User: How does an antibody grip a mostly helical patch where charged, polar and oily side chains sit side by side? The target is a bacterial polymerase beta nucleotidyltransferase domain-containing protein.

Target sequence: MDLHPDHLAVVKDILKKRVSFAEVRAFGSRVTGKAQKHSDFDLVVVAEGPLASPLLSLLQGDFEESNLPFRVDVLDWHAISGRFQNLILKKYEVIQKAG

Starting Fv: VH: EVQLVESGGGLVQPGGSLRLSCAASGFTFSDYAMNWVRQAPGKGLEWVGEINSKQALYTTHYAESVKGRFTISRDDSKNSLYLQMNSLKTEDTAVYYCARENLYLTEDGRAYYYLDPWGQGTTVTVSS VL: DIVMTQTPLSLSVTPGQPASISCKSSQSVVTYLGWTDFNWVLQKPGQSPQRLIYEVSNRASGVPDRFSGSGSGTDFTLKISRVEAEDVGVYYCMQGVYIITFGQGTKLEIK

A model of the two together, with the target as the first chain:
Amino acid sequence: MDLHPDHLAVVKDILKKRVSFAEVRAFGSRVTGKAQKHSDFDLVVVAEGPLASPLLSLLQGDFEESNLPFRVDVLDWHAISGRFQNLILKKYEVIQKAG
Amino acid sequence: EVQLVESGGGLVQPGGSLRLSCAASGFTFSDYAMNWVRQAPGKGLEWVGEINSKQALYTTHYAESVKGRFTISRDDSKNSLYLQMNSLKTEDTAVYYCARENLYLTEDGRAYYYLDPWGQGTTVTVSS
Amino acid sequence: DIVMTQTPLSLSVTPGQPASISCKSSQSVVTYLGWTDFNWVLQKPGQSPQRLIYEVSNRASGVPDRFSGSGSGTDFTLKISRVEAEDVGVYYCMQGVYIITFGQGTKLEIK
């Protein structure tokens, strides 16, 4: 995964704070090897069911308030299409195991 | 050879229920998302919904016209896809097809989606 | 929902002549990851639907090279360079960006 270790540590702290119960997967350019310095960091939260409101927006807000030099896009597994799920399943990295 | 065979169609009154089955063979059923598509008499194709694989947590998605009334399920041990239809309306009269969803991902990251194969269809008639 | 609008809805063609079918989507059919989820499906008389063209321009196995697809964004075209009697049926465009929707279908007949 193409990401500075200090930035990954910030991401993991935010994820543990909000969604420690869920597996989180990275996908997109930082996993496929096509990332630029300022490419988005694409994440999906994989829980047993849809994330309860307003958990996803709180998580997105925490990333927006961080000092990361790139945008973090966070999706809910249960809120994306089946076709998008299947694309993610082709190539992803687990960055947080469900707790 | 890859085959899908629908069954369970019939005549039912409005407000009734019916369960359709789709038997799959010739491929690893558990690896694929599966779709239901219907065609009312003399009309075009209308997507009904999908169920994803176990790896995707069996997530389902439905067309708005059937949401809350239809439930898609699967039994991977029997290579079978199901459509439970409740609160049936005359506008649900159609031939119902199952279709396997395919995804081919190239090395440069392009994704190709298509439905193949399609079953032969099973006819549901909702009439007083 | 993304509405798919086909023109014409009916087409009568002399054998050996070209045919062209247009499909317009109400919004882009390019997915979040940048690929175009656009397909053509053929339903021959008395048969179930079968895939014809996937990802805009790729012919399915067994589809003759007289069939070609093109387009981008919201505007797509299926062309048959020389219509043959076996080409009769109803042609549907299809997208699946979020949920799957089909065009109304174009019935191709031989005159």
């Amino acid at each position: 995964m193409d990401l500075h270790p200090d930035h990954l540590a910030v991401v993991k702290d935010i994820l543990k704070k909000r969604v420690s119960f869920a597996e989180v997967r990275a996908f997109g350019s930082r996993v496929t090897g096509k990332a630029q310095k300022h490419s988005d960091f694409d994440l999906v939260v994989v829980a047993e069911g849809p994330l309860a409101s307003p958990l996803l927006s709180l998580l997105q807000g925490d990333f927006e308030e961080s000092n990361l030099p790139f945008r973090v896009d966070v999706l809910d597994w249960h809120a994306i299409s089946g076709r998008f799920q299947n694309l993610i399943l082709k190539k992803y990295e687990v960055i947080q195991k469900a707790g | 050879e890859v085959q899908l065979v629908e069954s369970g169609g019939g005549l039912v009154q409005p407000g009734g229920s019916l369960r359709l089955s789709c038997a799959a063979s010739g491929f690893t059923f558990s690896d694929y998302a599966m779709n239901w598509v219907r065609q009312a008499p003399g009309k075009g194709l209308e997507w009904v919904g999908e169920i994803n694989s176990k790896q995707a947590l069996y997530t389902t998605h439905y067309a708005e016209s059937v949401k809350g009334r239809f439930t898609i399920s699967r039994d991977d041990s029997k290579n079978s896809l199901y459509l439970q239809m409740n609160s049936l309306k005359t506008e649900d009269t159609a031939v119902y097809y199952c279709a396997r969803e395919n995804l081919y991902l190239t090395e440069d990251g392009r994704a190709y989606y298509y439905l193949d194969p399609w079953g032969q269809g099973t006819t549901v008639t909702v009439s007083s | 929902d993304i509405v798919m609008t086909q023109t014409p809805l009916s087409l009568s063609v002399t054998p050996g002549q070209p045919a062209s079918i247009s499909c317009k989507s109400s919004q882009s059919v390019v997915t979040y990851l940048g690929w175009t989820d656009f397909n053509w499906v053929l339903q021959k008389p008395g048969q179930s639907p079968q895939r014809l063209i996937y990802e805009v321009s790729n012919r399915a196995s067994g589809v003759p090279d007289r069939f070609s697809g093109s387009g981008s964004g919201t505007d797509f075209t299926l062309k048959i360079s020389r219509v043959e009697a076996e080409d009769v049926g109803v042609y549907y465009c299809m997208q699946g960006v979020y949920i799957i929707t089909f065009g109304q279908g174009t019935k191709l007949e031989i005159k």

Reply: It has to cover the oily groups while finding partners for the polar ones it shields from water. The structures and effects described here are computed, not measured, and real binding may differ. Numbering is sequential along each chain; binder residues carry VH or VL, and all others are the target's.

User: Briefly: VH Y113F + VL Y98R and binding?

Reply: No clear effect is predicted. Without the hydroxyl, VH Phe113 still rests against target Arg83 but loses the hydrogen bond to its backbone. VL Tyr98 only grazed Ser81, whereas VL Arg98 bonds to Arg83 through its own backbone, and VH Glu50 gains a salt bridge there. Gains and losses may cancel. The starting design remains the current lead.

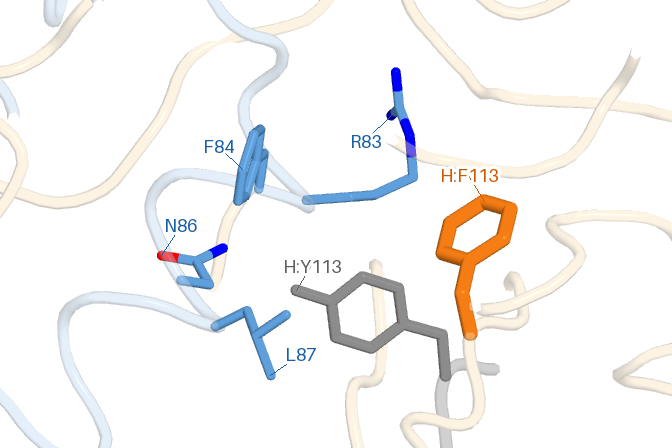
VH Y113F near Arg83, Phe84, Asn86 and Leu87, with the old side chain gray, the new one orange and target residues blue. The close-ups each come from a single predicted structure, whose polar contacts are dashed; the text counts only contacts that most of the models share.

User: With VH A33L + VH L105I, is binding tightened or loosened?

Reply: Tightened, by the look of the prediction. VH Ala33 hardly reached Asn86, while VH Leu33 sits against Gly82. In CDR-H3, VH Ile105 keeps the leucine's contact with Lys90 and adds Leu87. Fuller nonpolar packing is a plausible reason, though neither mutation can be credited alone. Both enter the current lead.

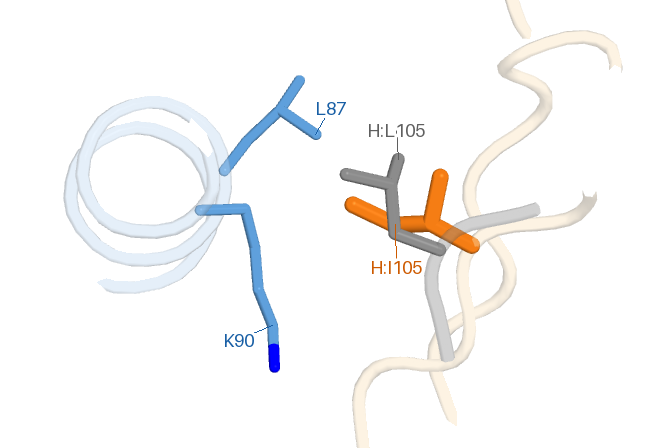
VH L105I beside target Leu87 and Lys90.

User: Indicate whether VL L33F raises, lowers or preserves binding.

Reply: Preserves it, as modelled. This CDR-L1 leucine touches Phe84 and Leu87, and the ring also reaches Phe27. Elsewhere, VL Val97 gains a backbone hydrogen bond to Ser81 and VH Asp108 loses one to Lys34. Wider coverage brings no net benefit, so the leucine stays.

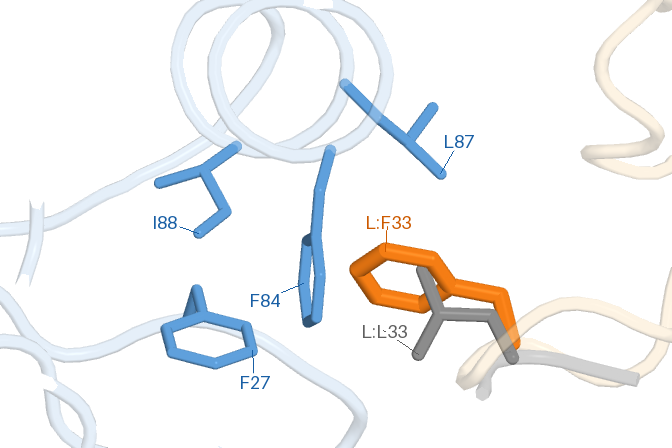
VL L33F with target Phe27, Phe84, Leu87 and Ile88.

User: Briefly: VH E101D and binding?

Reply: Improves it, in the prediction. Either acid in this CDR-H3 position forms a salt bridge with Arg83, but aspartate is one methylene shorter and may let the surfaces settle differently. VH Leu33 now touches Arg83, VH Leu57 meets His78, and VH His61 bonds to the His78 backbone. That seems to outweigh lost contacts with Lys34 and Phe84. The mutation joins the current lead.

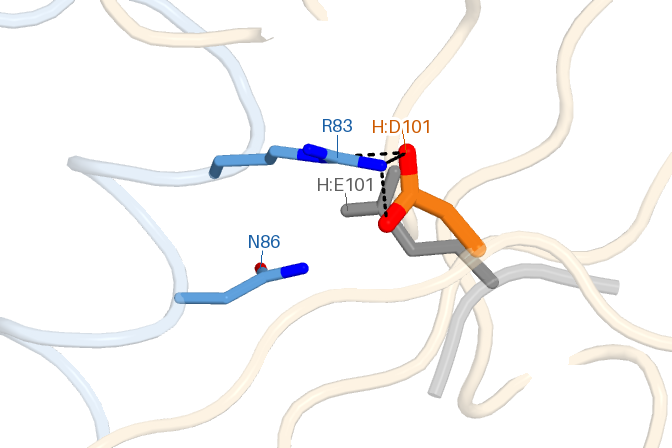
VH E101D beside target Arg83 and Asn86.

User: With VH L57D + VL G96D, is binding tightened or loosened?

Reply: Greatly loosened, the prediction suggests. VH Asp57 gives up the leucine's packing against His78 and merely brushes Val46 and Trp77. VL Asp96 turns a marginal contact with Arg83 into a salt bridge, but VH Asp101 and VL Asp37 already pair with that arginine. Crowded negative charge, lost packing or both could be responsible. Neither mutation is kept.

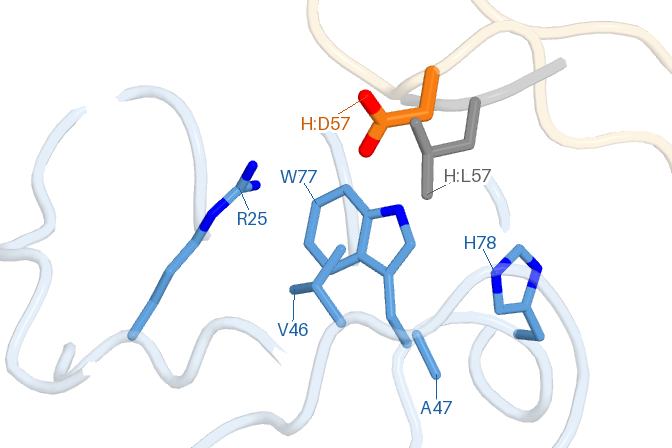
VH L57D near target Val46, Trp77 and His78.

User: Does VH L33A + VH Q55E raise, lower or preserve binding?

Reply: Lowers it, as computed. Returning to VH Ala33 removes the packing on Gly82 and Arg83, and VH Leu57 and VH His61 let go of His78. VH Glu55 lies against Leu89 just as the glutamine did. This points toward the missing leucine, though the step does not separate the two. The current lead stands.

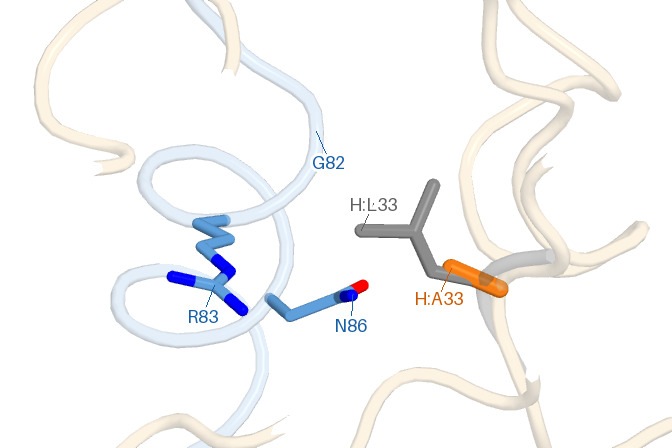
VH L33A with target Gly82, Arg83 and Asn86.

User: Briefly: VH N52R + VH D101I + VH L103I + VL I100V and binding?

Reply: A severe impairment is predicted, and the complex cannot be placed reliably. In the current lead, VH Asn52 hydrogen-bonds to Gly82, Gln85 and Asn86, VH Asp101 and VL Ile100 engage Arg83, and VH Leu103 lies along the helix. Disrupting the polar pairings is a likely cause, but the new contacts are unknown. All four are dropped.

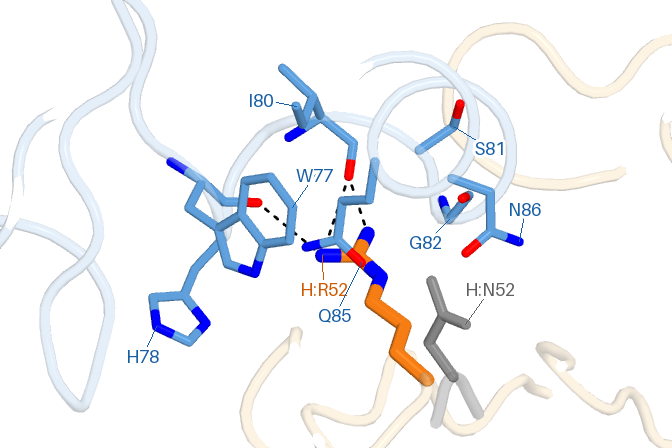
VH N52R near target Trp77, Gly82, Gln85 and Asn86.

User: With VH L115V, is binding tightened or loosened?

Reply: Seemingly neither, in the prediction. Leucine and valine both only skim Arg83 from this CDR-H3 position, so trimming the side chain probably changes little that the target meets. The current lead keeps its leucine.

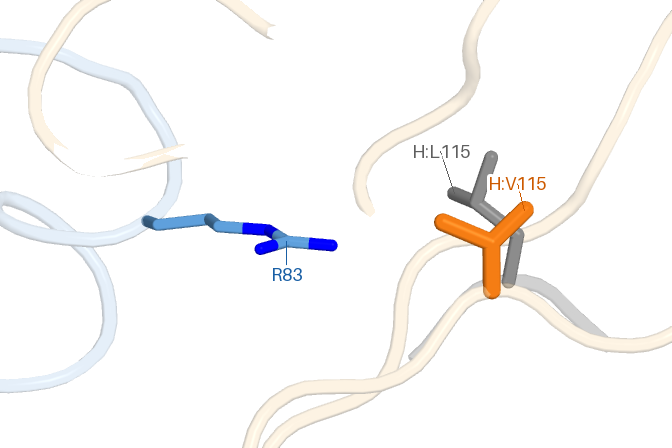
VH L115V and target Arg83.

User: Indicate whether VH N52Q raises, lowers or preserves binding.

Reply: Lowers it, as modelled. Glutamine retains this CDR-H2 asparagine's hydrogen bonds to Gln85, Asn86 and the Gly82 backbone, and also presses against Gly82. Elsewhere, contacts appear at His78 and Leu87 while packing at Asp42 is lost. These changes do not readily explain the drop; perhaps the longer amide fits only with strain. Asparagine stays.

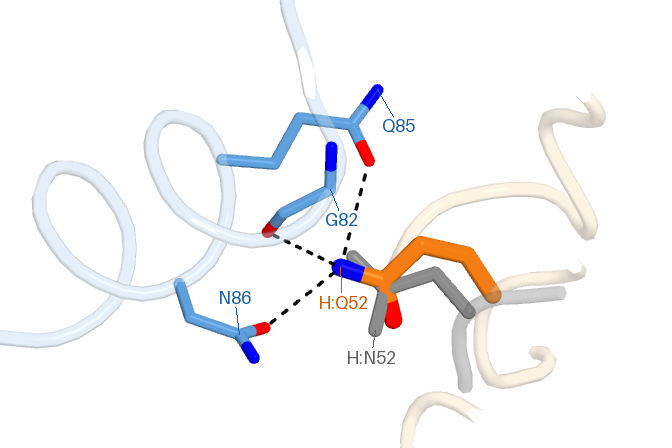
VH N52Q beside target Gly82, Gln85 and Asn86.

User: Briefly: VL D37S + VL G96V and binding?

Reply: Impairs it, by prediction. VL Asp37 has a salt bridge to Arg83, whereas serine makes no lasting contact. VL Val96 leans on Arg83, which the glycine scarcely met. VH Glu50 picks up a salt bridge to that arginine, but VH Leu57 leaves His78. Nonpolar bulk may be a poor substitute for a well-placed acid. The pair is set aside.

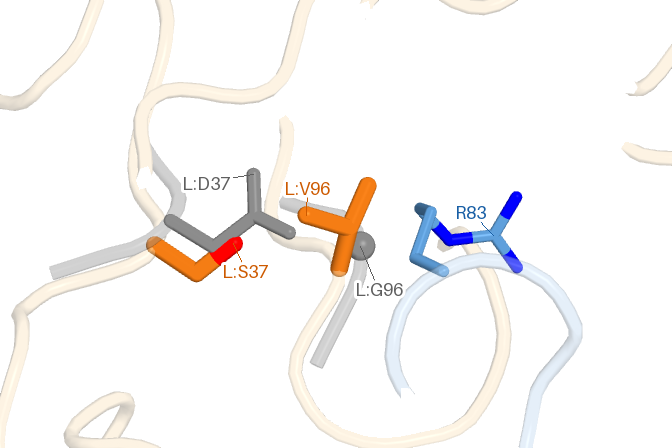
VL G96V and VL D37S with target Arg83.

User: With VH Q55L + VL Y32H, is binding tightened or loosened?

Reply: Apparently neither, as computed. VH Leu55 maintains the contact with Leu89. VL His32 holds on to Phe84 but loses the tyrosine's contacts with Phe27 and Asp42, including a hydrogen bond. New packing of VL Leu33 on Phe84 and VL Trp35 on Leu87 may compensate. The current lead is unchanged.

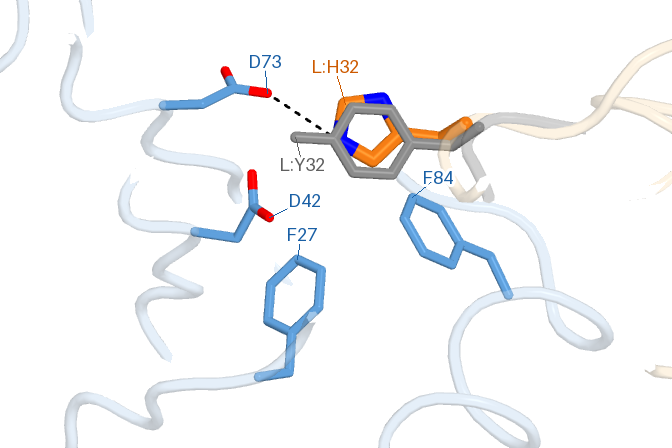
VL Y32H near target Phe27, Asp42, Asp73 and Phe84.

User: Does VH A56G + VH L103F raise, lower or preserve binding?

Reply: Lowers it sharply, in the prediction. VH Gly56 keeps the backbone bond to Trp77, and VH Phe103 covers Asn86, Leu87 and Lys90 as leucine did, so the direct contacts offer no explanation. Other residues lose packing on Arg83, His78 and Asp42. The larger ring might shift the helix, or glycine might slacken CDR-H2. Neither is carried forward.

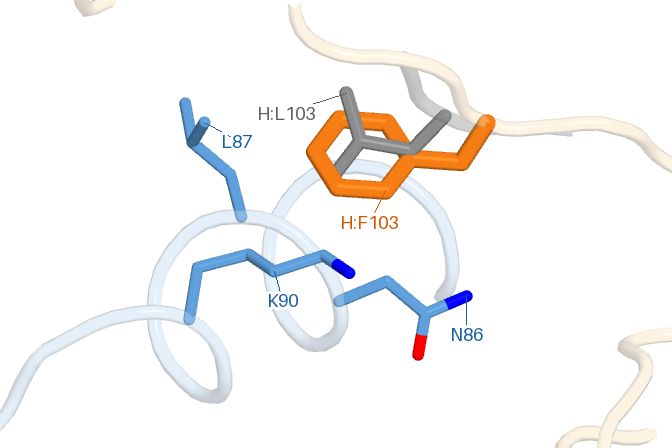
VH L103F beside target Asn86, Leu87 and Lys90.

User: Briefly: VH T59Y + VH D101Q + VH L103Y + VH Y114E and binding?

Reply: It is expected to suffer badly, and no trustworthy arrangement emerges. The step removes the charge that VH Asp101 offers Arg83 and puts an acid where VH Tyr114 grazed it. Large rings replace VH Thr59, which bonded to Gln85, and VH Leu103 on the helix. Lost charge pairing or crowding could be to blame. The current lead stands.

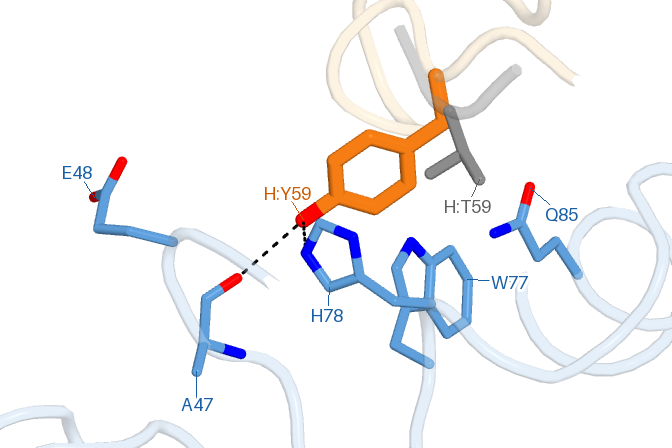
VH T59Y near target Trp77, His78 and Gln85.

User: With VH A56W + VH L57M, is binding tightened or loosened?

Reply: Much loosened, by the look of the prediction, which leaves the binding geometry uncertain. VH Ala56 bonded to Trp77 through its backbone, and VH Leu57 rested on His78. A loop that approaches so closely may lack room for tryptophan, though methionine could contribute too. Both are discarded.

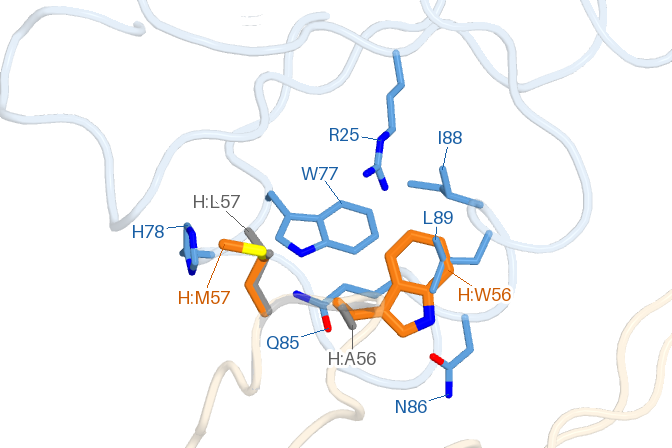
VH A56W + VH L57M laid onto the earlier design's pose, near target Trp77, His78, Gln85 and Leu89.

User: Indicate whether VH D108K + VL L33M raises, lowers or preserves binding.

Reply: Preserves it, as modelled. VH Asp108 is only just within reach of Lys34, and the lysine replacing it finds no stable partner. VL Met33 extends the leucine's contact with Leu87 to Phe27 and Phe84. As with phenylalanine there, broader coverage comes without evident gain, and neither mutation is adopted.

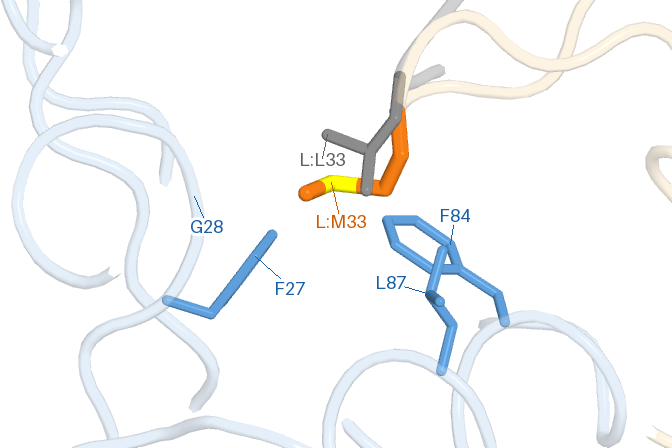
VL L33M with target Phe27, Gly28, Phe84 and Leu87.

User: Briefly: VH D101W and binding?

Reply: Impairs it heavily, in the prediction. Tryptophan still lies against Arg83 but cannot form the salt bridge. VH Leu57 also loses His78 and VH Leu103 loses Asn86, and added packing on Phe84 and Leu87 does not make up the difference. The position seems to need negative charge and little bulk, so aspartate stays.

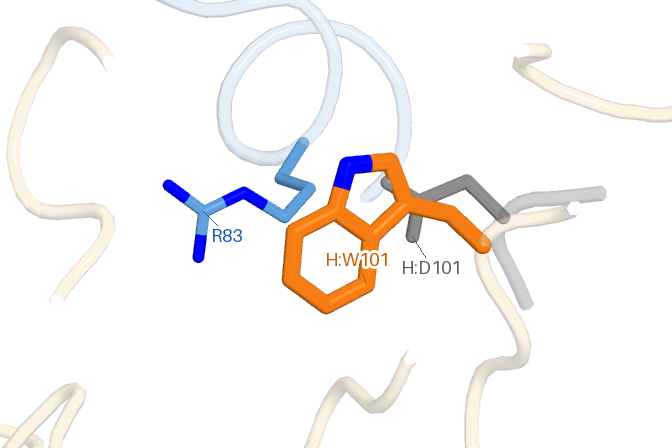
VH D101W beside target Arg83.

User: With VH Q55E + VH T106D + VH Y113Q + VL I99L, is binding tightened or loosened?

Reply: Tightened, as computed. VH Gln113 keeps the tyrosine's packing on Arg83 and the bond to its backbone, and adds Leu87. VL Leu99 reaches Ser81, where isoleucine had no regular partner. VH Glu55 stays on Leu89, and neither VH Thr106 nor VH Asp106 holds a contact. Elsewhere, contacts form with His78, Leu87 and Gly28, while VH Ile105 leaves Lys90 and VL Tyr32 leaves Asp42. The new packing may explain the gain, but no mutation is isolated. All four join the current lead.

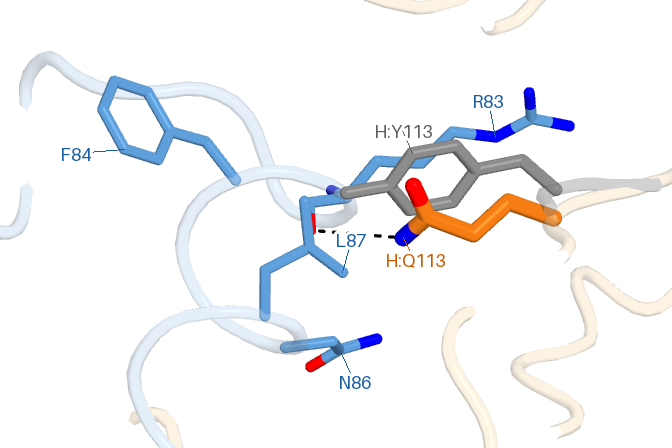
VH Y113Q near target Arg83, Phe84, Asn86 and Leu87.

User: Which design comes out best overall?

Reply: The one carrying VH A33L + VH Q55E + VH E101D + VH L105I + VH T106D + VH Y113Q + VL I99L. It is predicted to bind far better than the start, with a confidently modelled interface.

Its sequence: VH: EVQLVESGGGLVQPGGSLRLSCAASGFTFSDYLMNWVRQAPGKGLEWVGEINSKEALYTTHYAESVKGRFTISRDDSKNSLYLQMNSLKTEDTAVYYCARDNLYIDEDGRAYQYLDPWGQGTTVTVSS VL: DIVMTQTPLSLSVTPGQPASISCKSSQSVVTYLGWTDFNWVLQKPGQSPQRLIYEVSNRASGVPDRFSGSGSGTDFTLKISRVEAEDVGVYYCMQGVYLITFGQGTKLEIK

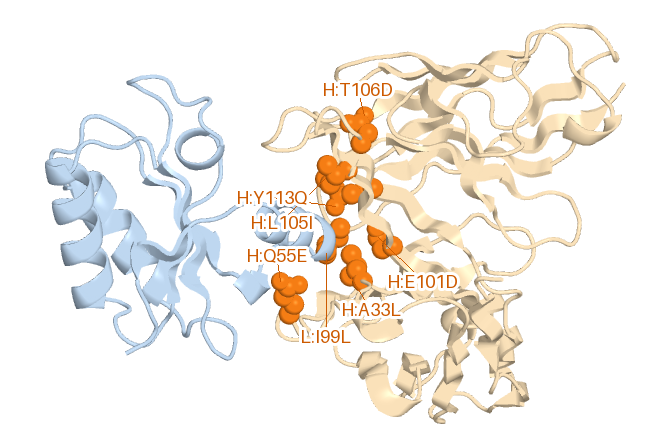
The whole final complex, target pale blue and binder pale orange, with side chains that differ from the start as orange spheres.

User: What does this target want from a binder?

Reply: The predictions favor an interface built around target Arg83, with salt bridges from VH Asp101 and VL Asp37 and a backbone hydrogen bond from VH Gln113. Length matters alongside chemistry: single mutations favor aspartate over glutamate at VH 101, and asparagine over glutamine at VH 52, facing Gly82, Gln85 and Asn86.

Around that polar core, they favor medium-sized aliphatic side chains: VH Leu33 on Gly82 and Arg83, VH Leu57 on His78, and VH Leu103 along Asn86, Leu87 and Lys90, though this evidence comes from combined mutations. VL 32 and VL 33 tolerate some variety near Phe84 and Leu87, as does VH 55 at Leu89.

They argue against removing the acids that pair with Arg83 and, more tentatively, against adding another at VL 96 or placing large rings at VH 56, VH 59 or VH 103.